Acylphosphatase binder: single-domain antibody optimisation notes

The target is an insect acylphosphatase, a small enzyme that hydrolyses acylphosphates. The binder is a nanobody, a single antibody domain of 117 residues. Every structure and every binding outcome on this page was computed with a model; nothing was measured. Residues are numbered sequentially along each chain as shown, not by an antibody numbering scheme.

Target sequence: MSSSSSSEEGLVRVDFKVFGRVQGVFFRKFTQKEGRTLGLRGYCRNTSEGTVAGVLEGPIAKVEQMKGWLQTVGSPQSRIDRAEFSLATPIPDYSFKGLFGIERTL

Starting binder sequence: QVQLVESGGGLVQAGDSLRLSCAASGRTSSILYMGWFRQAPGKERERVASISVLTGRTDYADSVKGRFTISRDNAKRTLYLQMNTLKPEDTAVYYCAAFVAYSGLYWGQGTQVTVSS

Predicted structure:
């Protein structure tokens, strides 16, 4: 009896930006927690425009779950007005070596 | 495409309860999250409650925690919001939302909830 490996899902990258009351409400901390729970790599940061932006890398199904979280859940005190996402781009390997993180405001 | 239709809104007194329903139809098999949002006059739309279809995990805005309960019927793609101990500040149009994998976020038309003191 031949054995088969389980199906493998390739990695994708998606850039994102979230609009609303998303700064000063622990949004980045909750985003980091959820990203790590989903096994994603990448980061999020506050922007000078009052948004939160970042990168998601991982299996496309997990990236889709995170996109849903960013649009429907967020942090308890946030108000999410909308989110923008790049098209998912296949990548051969992660660009980030560590767990999903928070980067400095630029 | 997914279509969402809310019902159950109305005019009630402070302290009353209401139950909102949201019927989902169309290509519903890829819905990953559902939620209730609300928008009061002159304010931005805000998340009230959400539920993960995959895990059943629920999340609530602090302003409604302990008073509102989101739930979903397993066999039907119907989302509910049980709203207890209603307050005048809960007055808003309530919208059902669904996030569909690879397709995005879909909204219903809204149902008005008005809570008089």
């Amino acid at each position: 009896m031949s054995s088969s490996s389980s199906s493998e899902e390739g990695l994708v990258r998606v850039d994102f930006k979230v609009f609303g009351r998303v700064q000063g409400v622990f949004f980045r901390k909750f985003t980091q927690k959820e990203g790590r729970t989903l096994g994603l790599r990448g980061y999020c940061r506050n922007t000078s425009e009052g948004t939160v932006a970042g990168v998601l890398e991982g299996p496309i199904a997990k990236v889709e779950q995170m996109k849903g979280w960013l649009q429907t859940v967020g942090s308890p005190q946030s108000r999410i007005d909308r989110a923008e996402f790049s098209l998912a781009t296949p990548i051969p390997d992660y660009s980030f070596k560590g767990l999903f993180g928070i980067e400095r405001t630029l | 495409q997914v279509q969402l239709v809310e019902s159950g809104g109305g005019l009630v007194q402070a302290g009353d309860s209401l139950r909102l329903s949201c019927a989902a139809s169309g290509r519903t098999s890829s819905i990953l999250y559902m939620g209730w949002f609300r928008q009061a006059p002159g304010k931005e739309r805000e998340r009230v409650a959400s539920i993960s279809v995959l895990t059943g995990r629920t999340d609530y805005a602090d302003s409604v925690k302990g008073r509102f309960t989101i739930s979903r019927d397993n066999a039907k793609r119907t989302l509910y919001l049980q709203m207890n101990t209603l307050k005048p500040e809960d007055t808003a149009v309530y919208y059902c939302a669904a996030f569909v994998a690879y397709s995005g976020l879909y909204w219903g038309q809204g149902t008005q909830v008005t809570v008089s003191s």

In the starting model, the binder sat mainly on a target helix running from about Ile60 to Val73, with further contacts on the loop after it and the strand beyond. Binder Leu32 and Tyr33, in CDR1, covered the target's Glu64, Gln65, Gly68, Trp69 and Val73, and Tyr33 also hydrogen-bonded to the backbone of Gln65. From CDR2, Arg57 formed a salt bridge with target Glu34, Leu54 touched Gln65, and Asp59 lay against Val73. In CDR3, Phe99 rested on target Lys67, Gly68 and Gln71, while Tyr102 sat over Ile60 and Glu64. The framework helped too: binder Arg47 hydrogen-bonded to the backbone of Val73, Asp62 to Gln77, Phe37 touched Thr72, and Glu44 lay on Arg79, though close to the like-charged Asp81. Each candidate below was built on the running best at that point, and was compared with it.

The first candidate carried one CDR3 edit, tyrosine 102 to histidine. Applied to this binder, it was predicted to be detrimental to binding the target, so the starting design stayed the running best. Tyr102 had packed against target Ile60 and Glu64 and given a hydrogen bond from its own backbone to Glu64. His102 kept all of these in the model. The listed contacts therefore don't explain the drop; at most, the smaller, more polar ring may have been a poorer cover for Ile60.

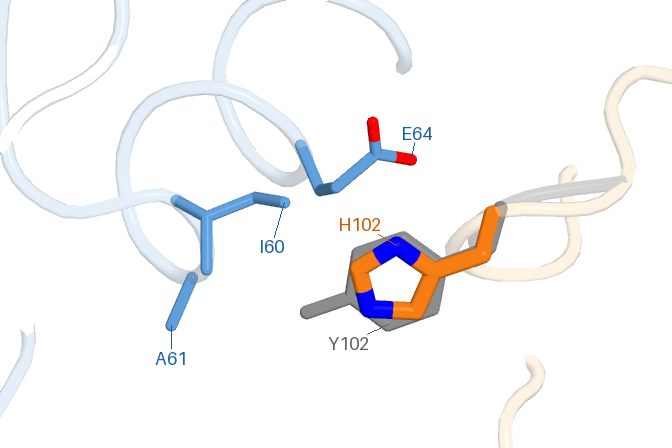
Close-up of tyrosine 102 to histidine, with the old side chain in gray, the new one in orange and target residues Ile60, Ala61 and Glu64 in blue. Only one of the repeated predictions is pictured each time, with dashes for its possible hydrogen bonds; the text goes by what most predictions agree on, which may be fewer bonds.

The next candidate changed another CDR3 position, phenylalanine 99 to tyrosine. The way I see it, this edit was a gain for binding, as far as the prediction goes, and it was carried forward as the new running best. Phe99 had lain on target Lys67, Gly68 and Gln71. Tyr99 held those contacts, reached Glu64 as well, and formed a hydrogen bond with it. The likely reason is that tyrosine keeps the aromatic ring and adds a hydroxyl, which suits a patch where an acidic side chain sits beside the helix surface.

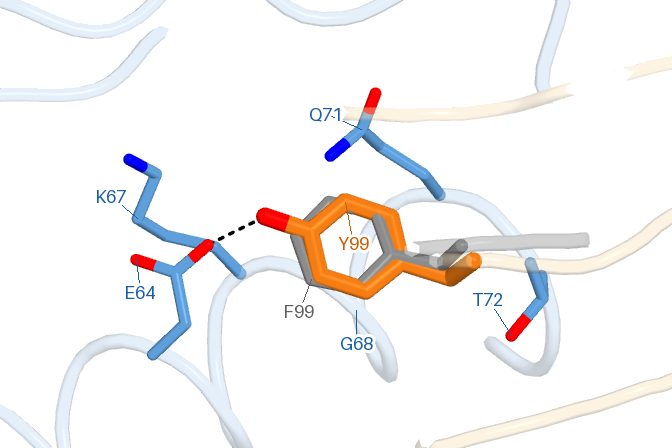
Close-up of phenylalanine 99 to tyrosine, with target residues Glu64, Lys67, Gly68, Gln71 and Thr72.

Next came a CDR2 edit, aspartate 59 to phenylalanine. Model output for this edit was improved binding to the target, and it too was carried forward. Asp59 had packed on target Val73, and Phe59 did the same. Around it, the model gained packing of binder Arg47 on Val73, a hydrogen bond from Ser50 to the backbone of Thr72, and a backbone-to-backbone hydrogen bond between Asp62 and Pro76. A plausible reason is that a charged side chain was a poor partner for the hydrophobic Val73, and an uncharged one sat there more comfortably.

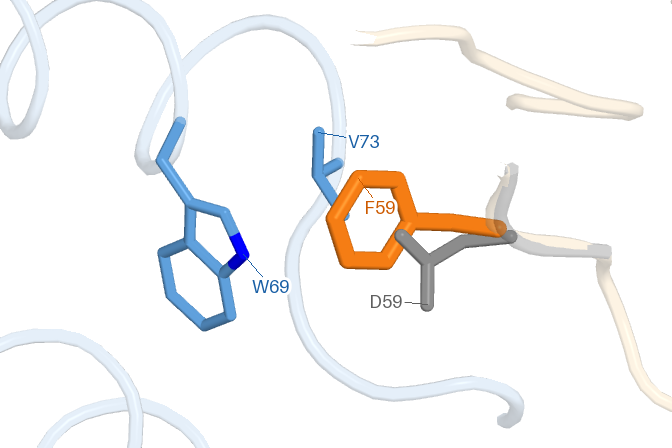
Close-up of aspartate 59 to phenylalanine, with target residues Trp69 and Val73.

The following candidate made three CDR3 edits together: tyrosine 99 to arginine, tyrosine 102 to tryptophan and leucine 105 to proline. Applied to this binder, the set was predicted to be strongly detrimental to binding the target, and the running best was kept. Before the edits, Tyr99 bonded to target Glu64 and covered Lys67, Gly68 and Gln71, Tyr102 lay on Ile60 and Glu64, and Leu105 made light contact with Gln71 and Thr72. The model could not place the variant reliably, so its new contacts can't be read. An arginine brought towards target Lys67 would face like charge, which may have hurt, but the three edits can't be told apart.

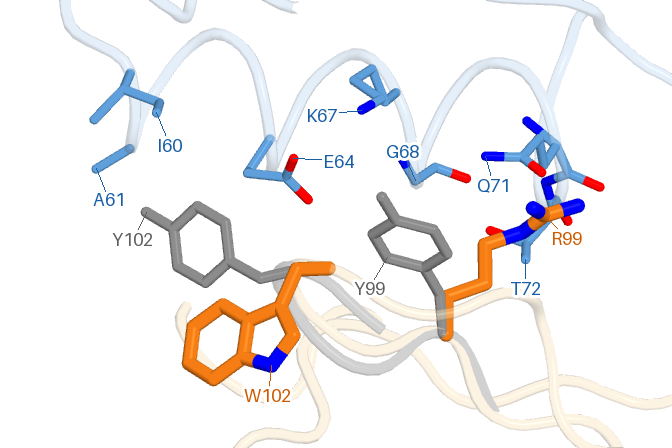
Close-up of tyrosine 99 to arginine and tyrosine 102 to tryptophan, with the variant laid onto the earlier design's pose and target residues Ile60, Ala61, Glu64, Lys67, Gly68, Gln71 and Thr72 drawn.

Position 105, near the end of CDR3, was then edited alone, leucine 105 to methionine. The way I see it, this was a non-event for binding: the prediction came out about the same, and the edit was not carried forward. Leu105 had only grazed target Gln71 and Thr72, whereas Met105 packed on both. In exchange, binder Phe37 lost its contact with Thr72. Both side chains are hydrophobic and of similar size, which probably accounts for the small difference.

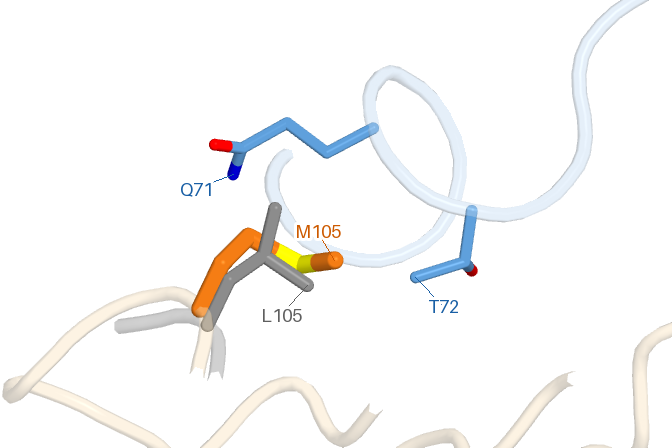
Close-up of leucine 105 to methionine, with target residues Gln71 and Thr72.

The same residue was edited again, leucine 105 to alanine. Model output for this edit was heavily impaired binding to the target, and the running best was unchanged. Leu105's light contact with target Gln71 and Thr72 shrank to a faint touch on Thr72, and binder Leu54 came away from Gln65. Alanine is much smaller, so it likely left a gap beside Thr72 that leucine had filled.

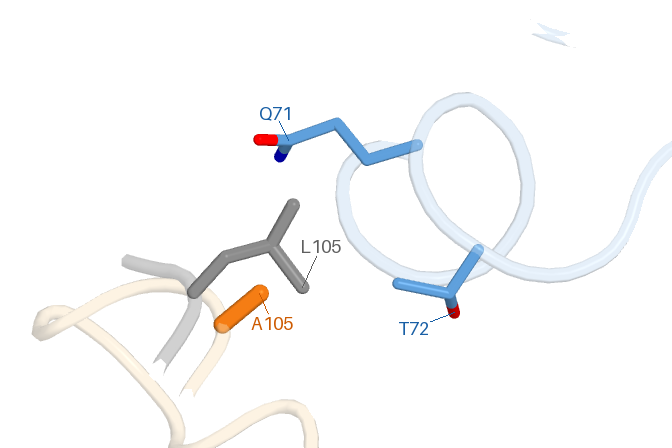
Close-up of leucine 105 to alanine, with target residues Gln71 and Thr72.

Another triple followed: tyrosine 33 to arginine in CDR1, with alanine 101 to methionine and tyrosine 102 to arginine in CDR3. Applied to this binder, the combination was predicted to be very detrimental to binding the target, and it was not kept. Tyr33 had been a central contact, hydrogen-bonding to the backbone of target Gln65 and covering Gln65, Gly68, Trp69, Thr72 and Val73. Ala101 had sat lightly by Glu64, and Tyr102 on Ile60 and Glu64. The model gave no dependable placement for the new side chains. Putting a charged arginine where Tyr33 met Trp69 and Val73 is one possible cause, but the edits were not separated.

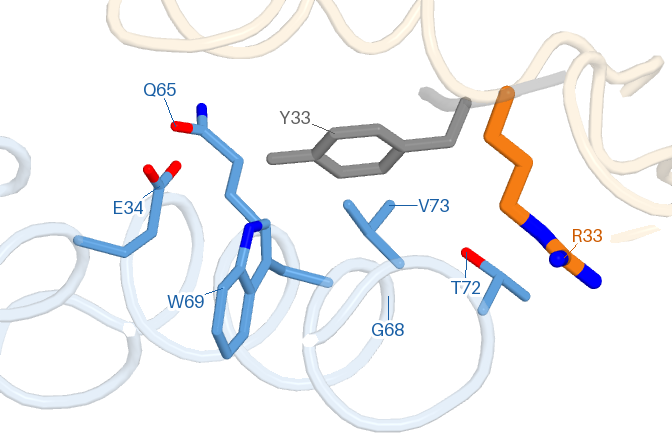
Close-up of tyrosine 33 to arginine, with target residues Glu34, Gln65, Gly68, Trp69, Thr72 and Val73.

The CDR1 neighbour was edited next, leucine 32 to glycine. The way I see it, this was a large loss for binding, going by the prediction, so the running best stood. Leu32 had packed on target Glu64 and Gln65, and Gly32 held no lasting contact with the target. Binder Tyr33 also lost its hydrogen bond to the backbone of Gln65, and Leu54 its packing on the same residue. Glycine has no side chain to cover the helix, which fits the result.

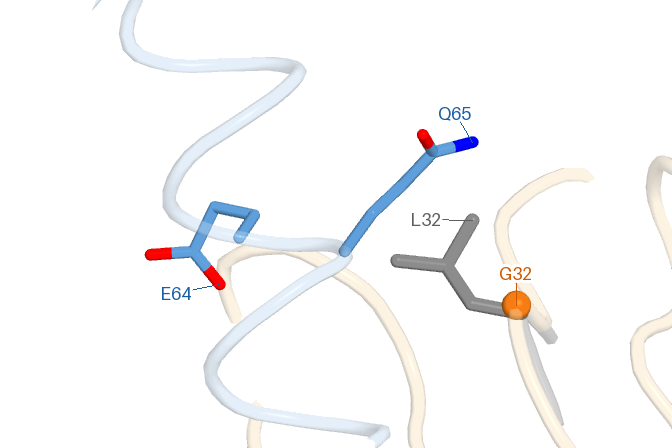
Close-up of leucine 32 to glycine, with target residues Glu64 and Gln65.

Three edits were then made at once: leucine 32 to arginine, tyrosine 33 to serine and leucine 105 to tyrosine. Model output for the set was severely impaired binding to the target, and none of it was carried forward. The running best had Leu32 on target Glu64 and Gln65, Tyr33 across the helix from Gln65 to Val73, and Leu105 lightly on Gln71 and Thr72. The variant's own pose was too uncertain to give contacts. Serine is far smaller than tyrosine and would probably leave Trp69 less covered, though the loss can't be assigned to any one edit.

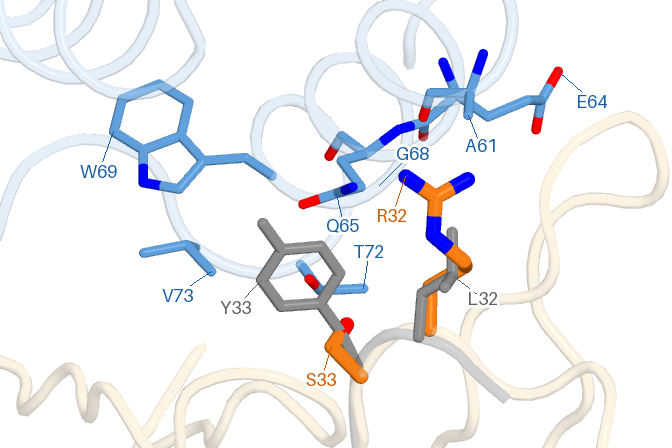
Close-up of tyrosine 33 to serine and leucine 32 to arginine, with the variant laid onto the earlier design's pose and target residues Ala61, Glu64, Gln65, Gly68, Trp69, Thr72 and Val73 drawn.

A single CDR3 edit came next, alanine 101 to aspartate. Applied to this binder, it was predicted to be highly detrimental to binding the target, and the running best remained. Ala101 had only brushed target Glu64. Asp101 packed more fully on it, but that set two negative charges close together. Repulsion between them is the likely reason, and it shows that more contact is not always better contact.

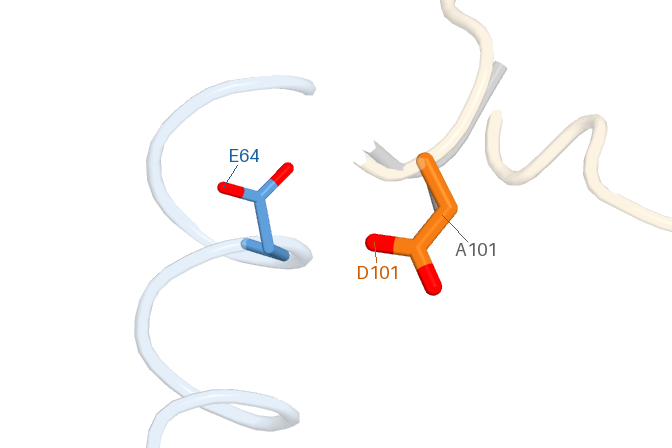
Close-up of alanine 101 to aspartate, with target residue Glu64.

In CDR2, the edit was serine 50 to arginine. The way I see it, this was a heavy loss for binding, on the model's prediction, and it was dropped. Ser50 had hydrogen-bonded to the backbone of target Thr72. Arg50 packed on Val73 instead. Binder Glu44 gained a salt bridge with Arg79, but Phe37 lost Thr72, Leu54 lost Gln65, and Asp62 lost its backbone bond to Pro76. Arginine was probably too large for a spot that a small polar side chain had filled neatly.

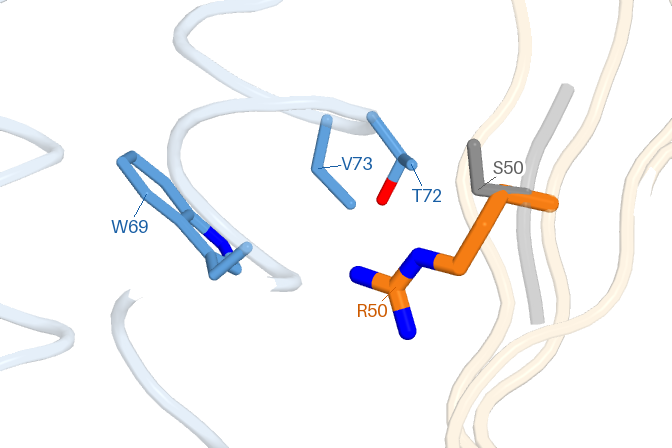
Close-up of serine 50 to arginine, with target residues Trp69, Thr72 and Val73.

Position 33 was then edited by itself, tyrosine 33 to leucine. Model output for this edit was impaired binding to the target, and the running best was retained. Tyr33's broad contact with the target, from Gln65 to Val73, shrank to packing on Gly68 alone, and its hydrogen bond to the backbone of Gln65 went. Binder Leu105 gained packing on Thr72, while Arg47 lost Val73 and Leu54 lost Gln65. Leucine is hydrophobic but has no flat aromatic ring, so it likely covered this stretch of helix less well.

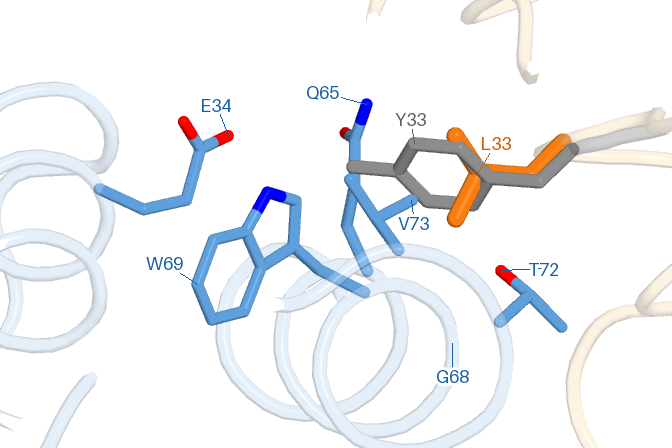
Close-up of tyrosine 33 to leucine, with target residues Glu34, Gln65, Gly68, Trp69, Thr72 and Val73.

The next edit was tyrosine 99 to proline, in CDR3. Applied to this binder, it was predicted to be greatly detrimental to binding the target, and it went no further. Tyr99's hydrogen bond to target Glu64 and its packing on Lys67 and Gln71 were lost, leaving Pro99 on Gly68 and Thr72. Leu32 came off Glu64, Leu54 came off Gln65, and Tyr33 swapped its bond to the backbone of Gln65 for one to that residue's side chain. Proline offers neither an aromatic ring nor a hydroxyl, which probably explains much of the loss.

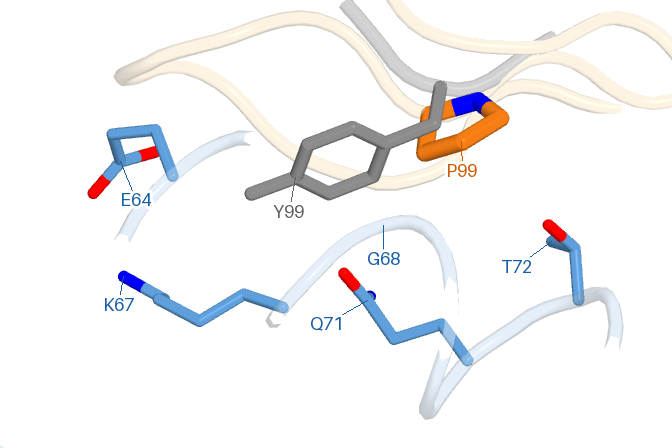
Close-up of tyrosine 99 to proline, with target residues Glu64, Lys67, Gly68, Gln71 and Thr72.

Position 99 was edited again, tyrosine 99 to alanine. The way I see it, this was another large loss for binding, as predicted by the model, and the running best held. Ala99 made only faint contact with target Gly68 and Thr72, and the bond to Glu64 was gone. Leu32 and Leu54 both lost their packing on Gln65, and Tyr33 again switched to that residue's side chain. The small methyl group was likely too short to replace the tyrosine.

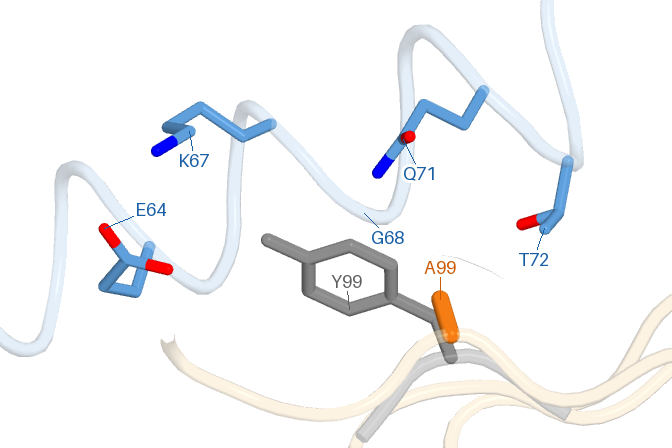
Close-up of tyrosine 99 to alanine, with target residues Glu64, Lys67, Gly68, Gln71 and Thr72.

A further triple combined tyrosine 33 to phenylalanine, alanine 101 to valine and tyrosine 102 to arginine. Model output for the set was impaired binding to the target, and it was not adopted. Phe33 kept Tyr33's packing on the target but lost the hydrogen bond to the backbone of Gln65. Val101 packed on Glu64 where Ala101 had only brushed it. Arg102 kept its backbone bond to Glu64 and its packing there, but not on Ile60. Binder Leu54 and Asp62 also lost contacts, with Gln65 and Pro76. The missing hydroxyl at position 33 may have mattered, but nothing here isolates it.

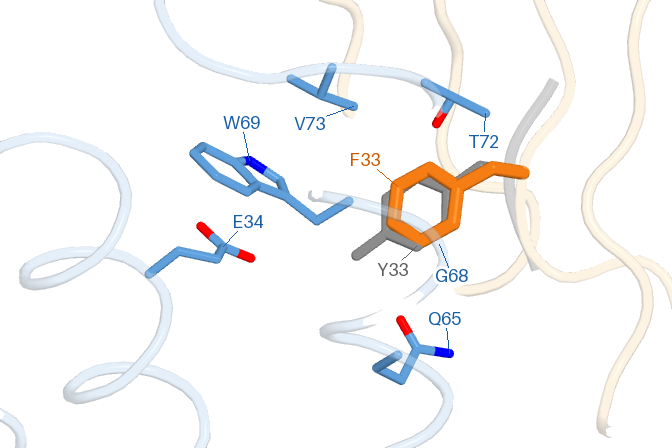
Close-up of tyrosine 33 to phenylalanine, with target residues Glu34, Gln65, Gly68, Trp69, Thr72 and Val73.

Back in CDR2, the edit was phenylalanine 59 to serine. Applied to this binder, it was predicted to be about neutral for binding the target, and Phe59 stayed. Phe59's packing on target Val73 fell to a light touch on Val73 and Gly74, while binder Ser50 gained packing on Val73. Serine, like phenylalanine, is uncharged, so the earlier gain at this position may have owed more to removing aspartate's charge than to adding a ring.

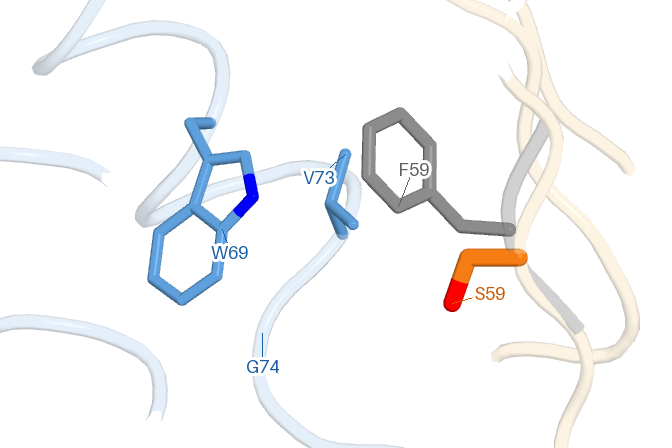
Close-up of phenylalanine 59 to serine, with target residues Trp69, Val73 and Gly74.

Three edits then came together: serine 52 to asparagine in CDR2, with tyrosine 102 to arginine and leucine 105 to methionine in CDR3. The way I see it, the set was a gain for binding, again only as predicted, and all three were carried forward as the new running best. Ser52 had made no stable contact, whereas Asn52 hydrogen-bonded to target Gln65. Arg102 matched Tyr102's contacts with Ile60 and Glu64, and Met105 packed on Gln71 and Thr72. Ser50 and Ala101 gained packing on Thr72 and Glu64, while Leu32 and Tyr33 gave up their contacts with Gln65. Asparagine's longer polar side chain may have helped, as may arginine's positive charge near Glu64. Methionine alone had made little difference earlier, but the shares remain unknown.

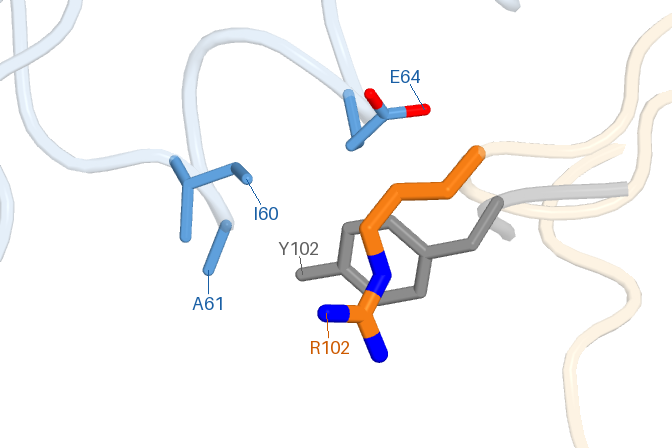
Close-up of tyrosine 102 to arginine, with target residues Ile60, Ala61 and Glu64.

The next candidate combined leucine 32 to isoleucine, tyrosine 33 to phenylalanine and asparagine 52 to glycine. Model output for this set was badly impaired binding to the target, and the running best was kept. Ile32 packed on target Glu64 and regained Gln65, and Phe33 kept all of Tyr33's packing. Gly52, however, lost the hydrogen bond to Gln65, and Ala101 lost its packing on Glu64. Loss of the polar side chain at 52 is a reasonable suspect, but the three edits were never separated.

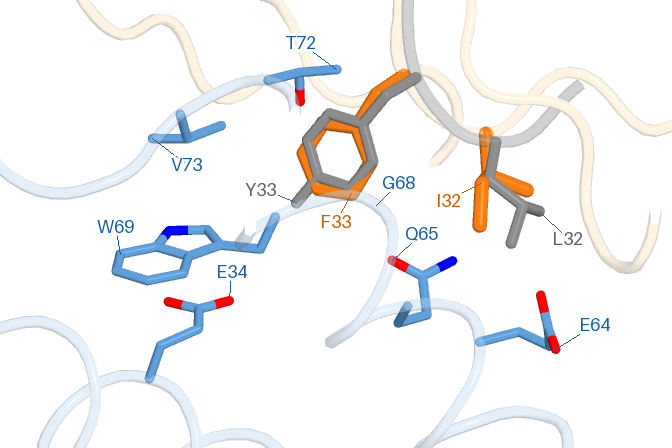
Close-up of tyrosine 33 to phenylalanine and leucine 32 to isoleucine, with target residues Glu34, Glu64, Gln65, Gly68, Trp69, Thr72 and Val73.

The next edit was tyrosine 99 to aspartate. Applied to this binder, it was predicted to be profoundly detrimental to binding the target, and the running best was left as it was. Tyr99 had bonded to target Glu64 and packed on Lys67, Gly68 and Gln71. The model could not settle on a placement for the variant, so its contacts are unknown. A negative charge in place of the ring, near Glu64, would be expected to repel.

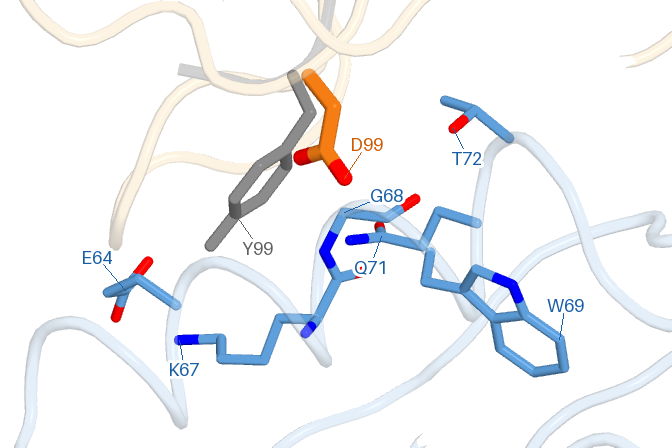
Close-up of tyrosine 99 to aspartate, with the variant laid onto the earlier design's pose and target residues Glu64, Lys67, Gly68, Trp69, Gln71 and Thr72 drawn.

The best design overall was therefore the one carrying phenylalanine 99 to tyrosine, aspartate 59 to phenylalanine, serine 52 to asparagine, tyrosine 102 to arginine and leucine 105 to methionine. It was predicted to bind far better than the starting design, and its modelled interface was a confident one.

Best binder sequence: QVQLVESGGGLVQAGDSLRLSCAASGRTSSILYMGWFRQAPGKERERVASINVLTGRTFYADSVKGRFTISRDNAKRTLYLQMNTLKPEDTAVYYCAAYVARSGMYWGQGTQVTVSS

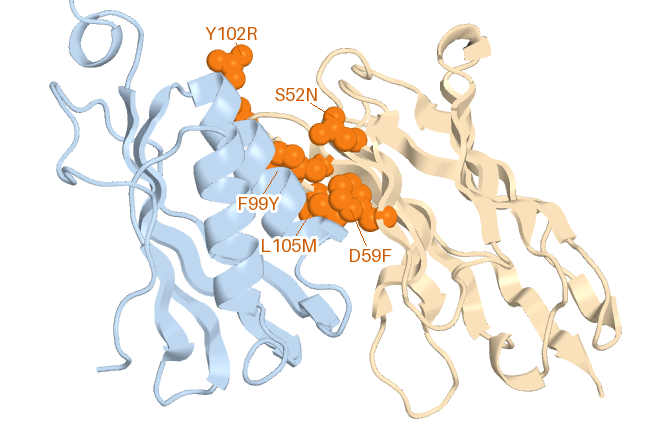
The whole final complex, with the target in pale blue, the binder in pale orange and the side chains that differ from the start as orange spheres.

For this target, the predictions favor a binder that covers the helix from Ile60 to Val73 with well-fitted side chains and respects the charge of Glu64. Position 99 gave the clearest lesson. Tyrosine was favored over phenylalanine, and alanine, proline and aspartate were all much worse, so it appears to want an aromatic ring with a hydroxyl. Position 33 favors tyrosine over leucine; phenylalanine was tried only alongside other edits, so the value of the hydroxyl there is unsettled. Position 32 needs a side chain, with leucine far ahead of glycine. Position 105 accepts leucine or methionine but not alanine, which points to a hydrophobic side chain of some length.

In CDR2, position 50 favors a small serine over a bulky arginine. Position 59 did better without aspartate's charge and took phenylalanine or serine about equally. Asparagine at 52 and arginine at 102 belong to the best design, but each was tested only in company, and arginine at 102 also appeared in two losing sets, so their value is tentative. Histidine at 102 was disfavored. The bonds from binder Arg57 to Glu34, Arg47 to the backbone of Val73 and Asp62 to Gln77 were never tested, though keeping them seems sensible. Above all, the predictions advise against placing negative charge beside target Glu64, as aspartate at 101 did, and against trimming the side chains that cover the helix.